Mutations in an antibody Fv against a Rieske iron-sulfur subunit

The starting design is an antibody Fv that sits mainly on loops of the cytochrome bc1 complex Rieske iron-sulfur subunit from Nonomuraea mesophila. Every structure and outcome here is a computational prediction, and none is a measurement.

Target: MKGKVLAKTADVPVGGGTLNEDLKIVVTQPEEGVYKAFSSLCTHKGCVVSTPENNVITCACHGSEFAADSGKATKGPATGGLAAYQVKVEGDGIVVA

Starting design: VH: QVQLVQSGAEVKKPGSSVKVSCKASGGTLSKLVISWVRQAPGQGLEWMGWILQIYELENYAQKFQGRVIITADESSNTAYMELNSLKSEDTAVYYCAKAIDDDEDDDDYFYADILDIWGQGTMVTVSS VL: DIVLTQTPLSLPVSLGDQASISCRSSQSLDDYDDDDDLHWYLQKPGQSPKLLIYKVSNRASGVPDRFSGSGSGTDFTLKISRVEAEDLGVYFCSQGDYDMHLTFGAGTKLELK

The predicted pose of the binder on its target:
């Protein structure tokens, strides 16, 4: 994953995010100028999660929820958090560090 | 059709480590969910963990957390299971197995738990 | 972890008998809008395990229709309508419903009387 461009900063709303469907990564912006990246595959059954709304990532398959800043499971049935990636901003892109 | 071929039997001393290989043919291993399952003599099956390399995902049974490292090498199409700090109770046959493929173009989810192709097994004997 | 309890642990049969093996889960495997994640494997002597039935009742490729699975929630059953010599071995149920962690039952040895 290192060096892969995940998203443009312009495509990541504050409190929201965008999906990189090819890499199965959700990119979030929990606070202005702070970007995070997690696996978009729910730890319960591997369903692709939705982008966050108000910093809550939701899995539509069974209703699991995850925090957009940490990937931690906050509502079951999932109990494990989403795998996290370190990221950095390079130009207008968000890149795996 | 995918096939999984494992490395040969090993005899190890307590306190050492073992690394068992699992080479895939007929498919791209990095796109498969590969589990490791062991079976002590005369006993049942015990799941150790799985890897899905393409998405850098790993999952480990709590019993083995911190002692087992599951990796994969895309260039050799081979998965590995390394078990450290071996004890006599680690004497077992170690299997790799792949999860069933969803043969539809469906991004909804994947199965990690339905193991449809198994390697031949690798006997690891831990004795002093 | 979810514990799967198989009964009986040993099942002596004659060829042509009907056989029935039980698997009970310590927690419900009900997956709302999906079939329960309960699977069955057969391990013949000296061989690797082989997938037999997945998601309660679906036969894996090449598995004869004398094998059937049923059940829901916590109670599951594998049936063999007419046992043949090639069916002898150890049967394991398995699950991976919660957080994709897999567990197996202890096994049921199907053997000749």
């Amino acid at each position: 994953m290192k060096g892969k461009v995940l998203a443009k900063t312009a495509d990541v709303p504050v409190g929201g995010g965008t999906l990189n469907e090819d890499l199965k990564i959700v990119v979030t912006q929990p606070e202005e100028g702070v970007y995070k990246a997690f696996s978009s595959l729910c730890t319960h059954k591997g369903c692709v999660v939705s982008t966050p709304e108000n910093n809550v990532i939701t899995c539509a398959c069974h209703g699991s929820e995850f925090a957009a800043d940490s990937g931690k499971a906050t509502k079951g049935p999932a109990t494990g958090g989403l795998a996290a990636y370190q990221v950095k901003v390079e130009g207008d892109g968000i890149v795996v560090a | 059709q995918v096939q999984l071929v494992q490395s040969g039997a090993e005899v190890k001393k307590p306190g050492s480590s073992v690394k068992v290989s699992c080479k895939a043919s007929g498919g791209t291993l990095s796109k498969l969910v590969i589990s490791w399952v062991r079976q002590a003599p005369g006993q049942g099956l015990e799941w150790m963990g799985w890897i899905l390399q393409i998405y850098e995902l790993e999952n480990y049974a709590q019993k083995f957390q911190g002692r087992v490292i599951i990796t994969a090498d895309e260039s050799s199409n081979t998965a590995y299971m390394e078990l450290n700090s071996l004890k006599s109770e680690d004497t077992a046959v170690y299997y790799c197995a792949k999860a069933i493929d969803d043969d539809e173009d469906d991004d909804d989810y994947f199965y990690a738990d339905i193991l449809d192709i198994w390697g031949q097994g690798t006997m690891v004997t831990v004795s002093s | 972890d979810i514990v799967l309890t198989q009964t009986p642990l040993s099942l002596p049969v004659s060829l042509g008998d009907q056989a029935s093996i039980s698997c009970r889960s310590s927690q419900s495997l009900d997956d709302y809008d999906d079939d329960d994640d309960l699977h069955w494997y057969l391990q013949k002597p000296g061989q690797s395990p082989k997938l037999l039935i997945y998601k309660v009742s679906n036969r894996a490729s090449g598995v004869p229709d004398r094998f059937s699975g049923s059940g829901s929630g916590t109670d599951f059953t594998l049936k063999i309508s007419r046992v043949e010599a090639e069916d002898l071995g150890v049967y394991f149920c398995s699950q991976g419903d919660y957080d994709m962690h897999l567990t197996f039952g202890a096994g049921t040895k199907l053997e000749l009387k």

Numbering is sequential along each chain, and residues not marked heavy or light belong to the target. In CDR-H2, heavy Y55 rests against L23, K24 and L41 and hydrogen bonds through its backbone to Y85, while heavy E56 meets M1 and heavy L57 touches L41. In CDR-H3, heavy Y109 covers G46 and C47, and heavy F110 covers L41 and G46. Light D37 and light D97 form salt bridges with K45, light Y32 leans on H62, light D99 hydrogen bonds to T79, and light M100 lies along T43 and K45.

Trial 1 changes heavy D to I at position 107, and predicted binding is unchanged. Both side chains only graze K24 from CDR-H3, so the acid apparently contributes little. The starting design remains the current lead.

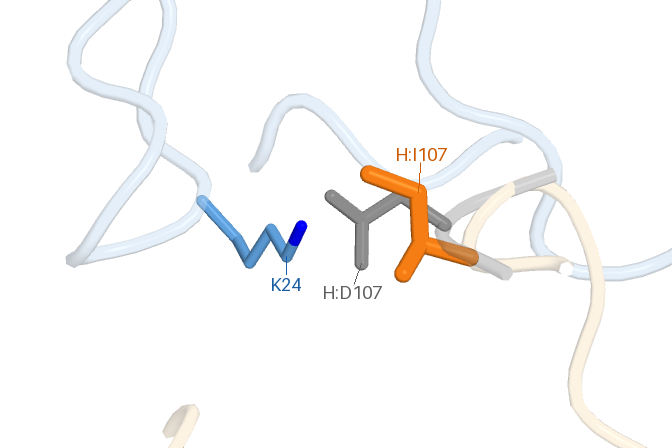
Heavy D to I at position 107 beside K24, with the old side chain gray, the new one orange and target residues blue. Each close-up shows one of several predicted models, with close polar atoms joined by dashes; the discussion ignores those that don't recur across predictions.

Trial 2 changes heavy F to H at position 110, which is predicted to be tolerated but is not kept. The smaller, more polar ring trades L41 and G46 for C47. Heavy L57 also leaves L41 and light M100 leaves T43, suggesting some freedom in this packing.

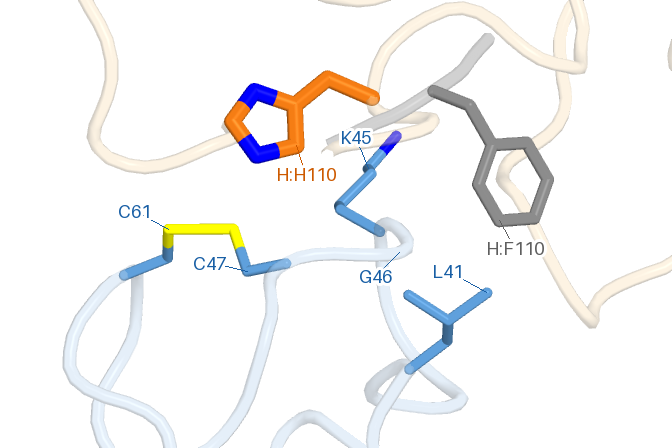
Heavy F to H at position 110, with L41, G46 and C47.

Trial 3 combines light D to N at position 31 with light M to V at position 100, and the pair underperforms in silico. Light 31, in CDR-L1, skims the target before and after. In CDR-L3, the short valine loses methionine's packing on T43 and K45. That loss may outweigh new bonds from heavy D113 to K45 and light D99 to T43, though neither mutation is tested alone.

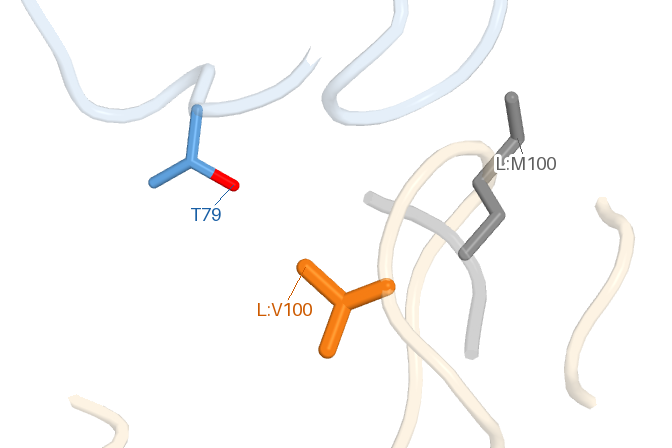
Light M to V at position 100 near T79, with the old binder laid onto the new pose.

Trial 4 changes light Y to G at position 98. It ranks better and becomes the current lead. Neither residue keeps a steady hold on the target, but nearby light M100 gains packing on H44. Glycine may give CDR-L3 the flexibility to settle closer.

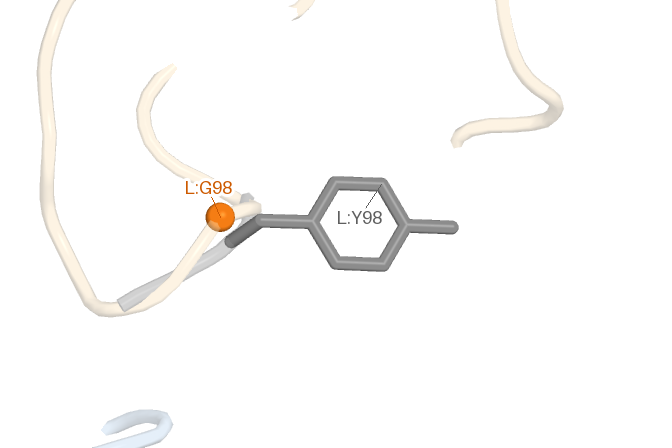
Light Y to G at position 98, with no target residue close enough to draw.

Trial 5 changes heavy Y to D at position 55, and predicted binding is greatly reduced. The tyrosine lies across L23, K24 and L41, whereas the variant cannot be placed reliably. A short, charged acid is probably a poor partner for the leucines, even with a lysine nearby.

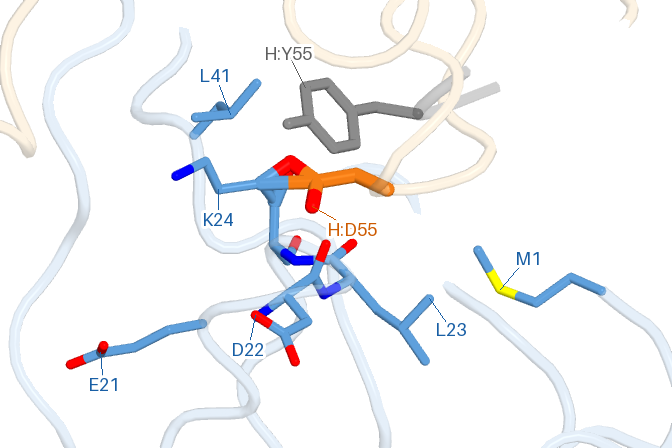
Heavy Y to D at position 55, with L23, K24 and L41.

Trial 6 changes light D to G at position 37. The variant ranks about level, so the current lead stands. Glycine gives up the CDR-L1 salt bridge to K45, perhaps at little cost because other light chain acids lie near that lysine.

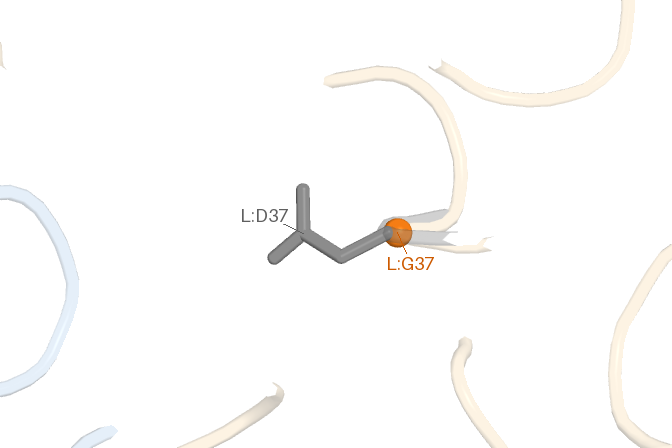
Light D to G at position 37, with the old binder laid onto the new pose and no target residue close enough to draw.

Trial 7 makes three heavy mutations, Y to W at position 55, D to A at position 108 and Y to I at position 109, and is far inferior by the score. In the current lead, heavy D108 brushes G46, C47 and V48, and heavy Y109 rests on K45 and C47. The variant has no dependable pose. Tryptophan may be too bulky for the tyrosine's place by L23 and L41, but its effect is not isolated.

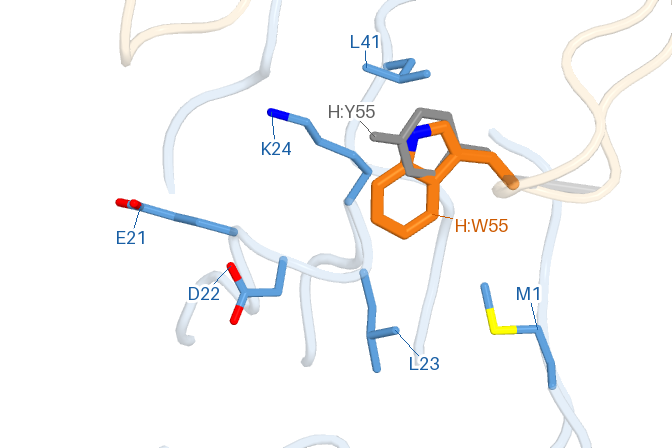
Heavy Y to W at position 55, with L23, K24 and L41.

Trial 8 pairs heavy L to I at position 29 with heavy F to Y at position 110, which is predicted to be severely damaging. Heavy L29, in CDR-H1, has no lasting target contact, while heavy F110 presses on L41 and G46. The added hydroxyl might not fit there, but the variant's pose is too uncertain to show this.

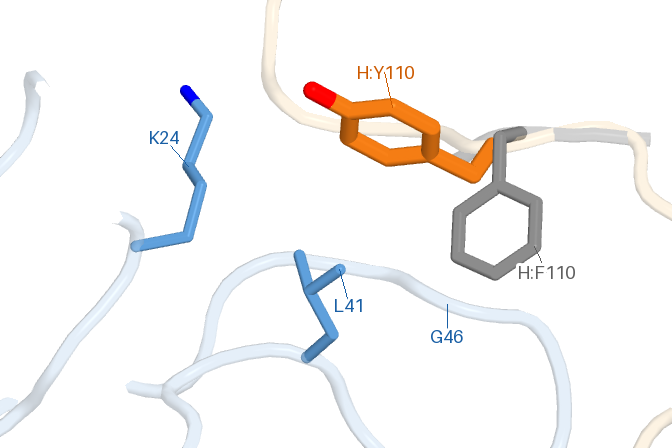
Heavy F to Y at position 110, with K24, L41 and G46.

Trial 9 changes light D to P at position 97, and it ranks worse. The salt bridge to K45 gives way to glancing contact with H44 and K45, and light M100 slips off H44. Proline both removes the charge and restricts the CDR-L3 backbone, and either could matter.

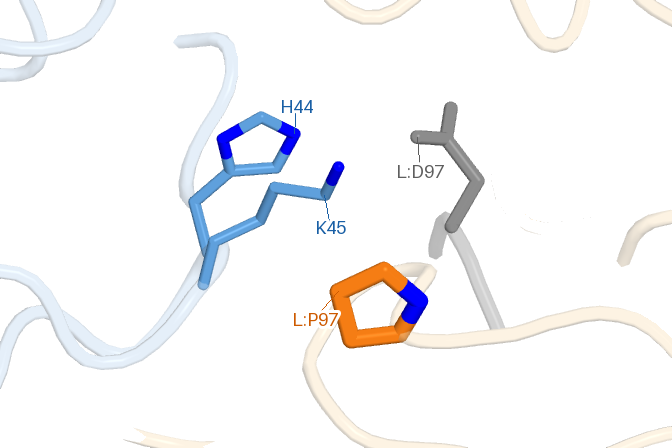
Light D to P at position 97, with H44 and K45.

Trial 10 combines heavy D to P at position 108 with light D to N at position 31, and predicted binding is reduced. Heavy 108 stays in marginal contact. Light D31, which in the current lead pairs with K45 and hydrogen bonds to H62, becomes a neutral amide bonded to H44. Light D97 also loses K45, and light D99 its bonds to T79. Heavy D113 and the light G98 backbone pick up those partners, apparently without making up the loss.

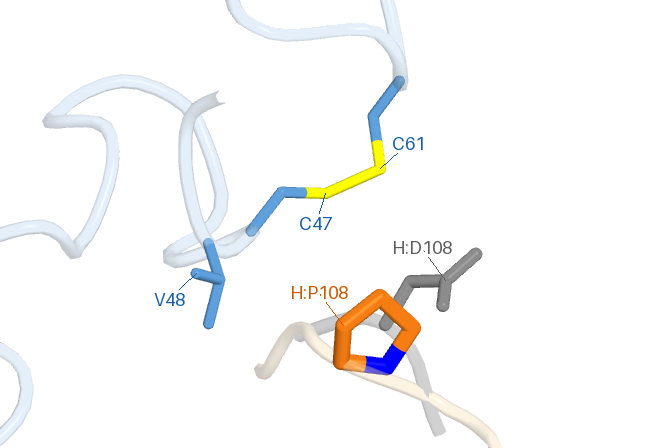
Heavy D to P at position 108, with C47, V48 and C61.

Trial 11 joins heavy Y to V at position 55 with light D to N at position 31, and underperforms badly in silico. No credible pose emerges. Valine is hydrophobic but probably too short to span L23, K24 and L41, and removing the acid that pairs with K45 may add to the cost.

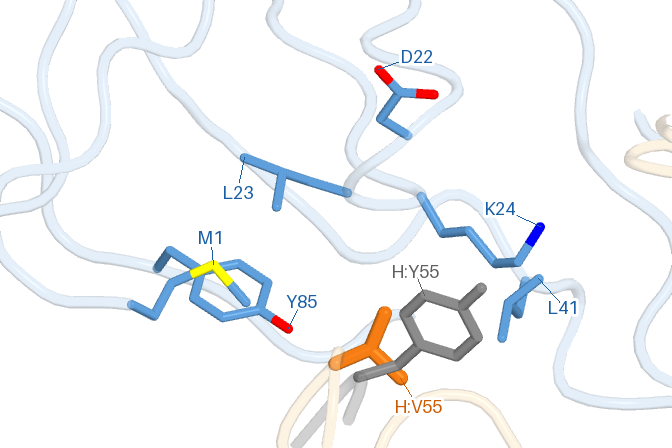
Heavy Y to V at position 55, with L23, K24, L41 and Y85.

Trial 12 changes heavy Y to K at position 55, and it ranks far worse, again without a reliable pose. Lysine has length but no flat ring to lay against the leucines, and its charge may repel K24.

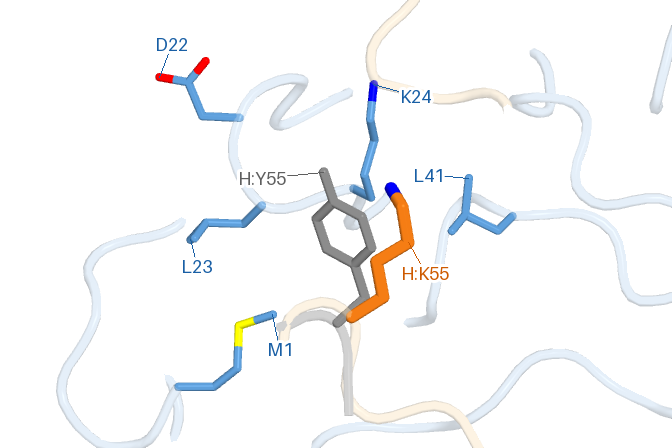
Heavy Y to K at position 55, with L23, K24 and L41, the variant laid onto the earlier design's pose.

Trial 13 combines heavy D to Y at position 108 with light D to E at position 37. It outperforms the current lead in silico and replaces it. Where the aspartate only brushed the surface, the tyrosine packs against K45, C47 and H62 and hydrogen bonds to H62. Light E37 preserves the salt bridge to K45, light Y32 gains P77, and light D31 loses its bond to H62. The new aromatic packing is a plausible cause, though the mutations are not separated.

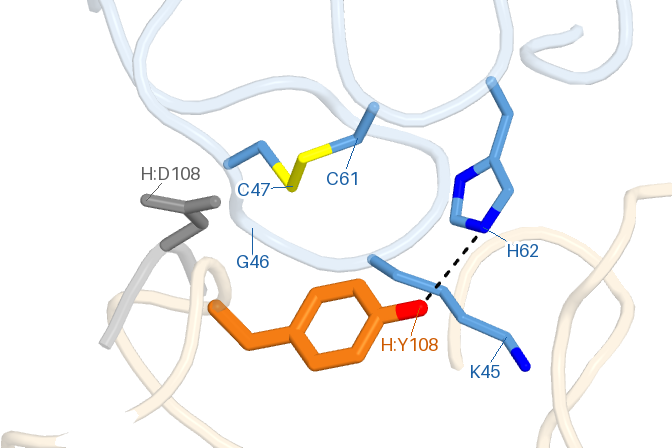
Heavy D to Y at position 108, with K45, C47 and H62.

Trial 14 changes heavy Y to S at position 109, light Y to I at position 32 and light H to R at position 101. Predicted binding is improved, and all three carry forward. Serine drops the packing that heavy Y109 by now makes on K24 and L41, but keeps the backbone hydrogen bond to G46. Light I32 holds H62 and releases P77, and light 101 has no steady contact either way. These contacts do not explain the gain.

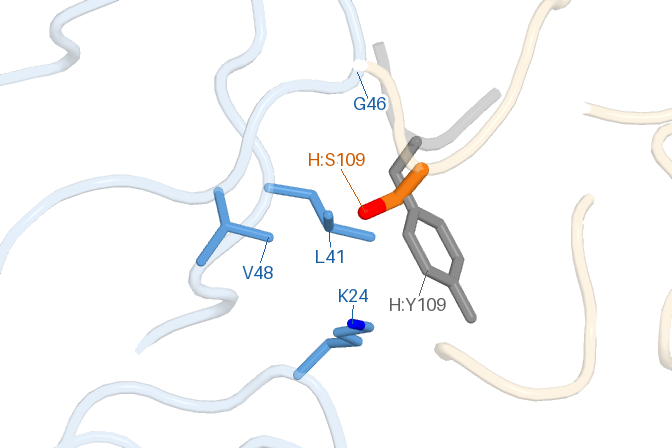
Heavy Y to S at position 109, with K24, L41 and G46.

Trial 15 changes heavy L to I at position 29 alone. Predicted binding is essentially unchanged, and the mutation is not kept. Neither residue engages the target, although the salt bridge from light E37 to K45 disappears. This points to heavy Y110 as the likelier problem in trial 8, albeit on a different background.

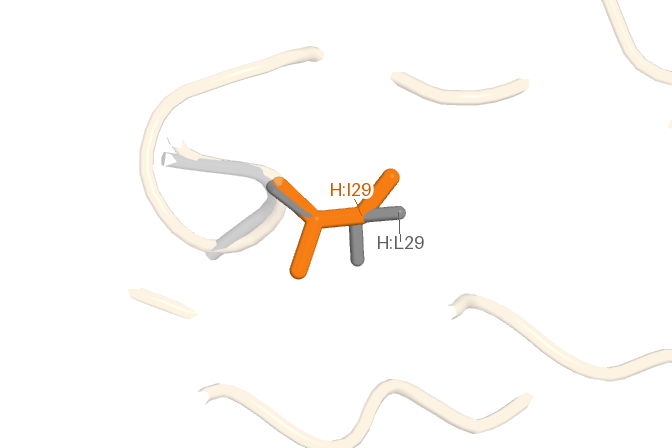
Heavy L to I at position 29, with no target residue close enough to draw.

The best design is the one from trial 14, which ranks far better than the start and has a confidently predicted interface. It carries heavy Y108 and S109 with light I32, E37, G98 and R101.

Final design: VH: QVQLVQSGAEVKKPGSSVKVSCKASGGTLSKLVISWVRQAPGQGLEWMGWILQIYELENYAQKFQGRVIITADESSNTAYMELNSLKSEDTAVYYCAKAIDDDEDDDYSFYADILDIWGQGTMVTVSS VL: DIVLTQTPLSLPVSLGDQASISCRSSQSLDDIDDDDELHWYLQKPGQSPKLLIYKVSNRASGVPDRFSGSGSGTDFTLKISRVEAEDLGVYFCSQGDGDMRLTFGAGTKLELK

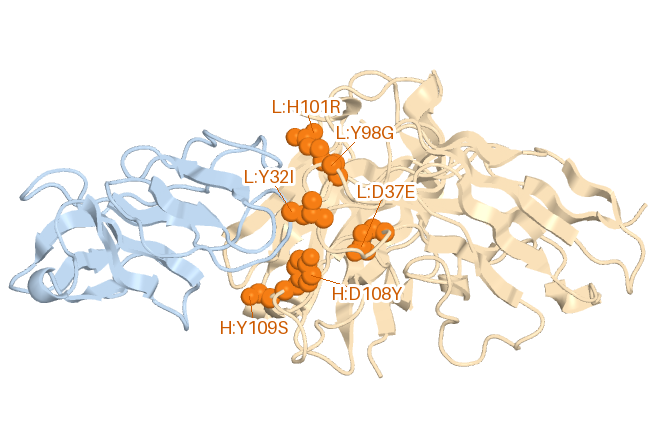
The final complex, with the target pale blue, the binder pale orange and side chains that differ from the start as orange spheres.

The predictions favor tyrosine at heavy 55 against L23, K24 and L41, flanked by heavy E56 on M1 and heavy L57 on L41. Every variant that replaces this tyrosine, with an acid, a base, valine or tryptophan, ranks far worse, the last two alongside other mutations. In CDR-H3, the best model has an aromatic ring at heavy 108 over K45, C47 and H62, a backbone bond from heavy 109 to G46 that needs no large side chain, and phenylalanine at heavy 110, where histidine is tolerated and tyrosine is suspect.

On the light chain, the predictions favor acids around K45, though the one at light 37 can be spared. They also favor glycine at light 98, and the best model keeps a hydrophobic residue at light 32 on H62, light D99 bonded to T79 and G80, and a long methionine at light 100 along T43, H44 and K45. They argue against proline at light 97 and, less firmly because these appear only in combinations, against asparagine at light 31, valine at light 100 and proline at heavy 108.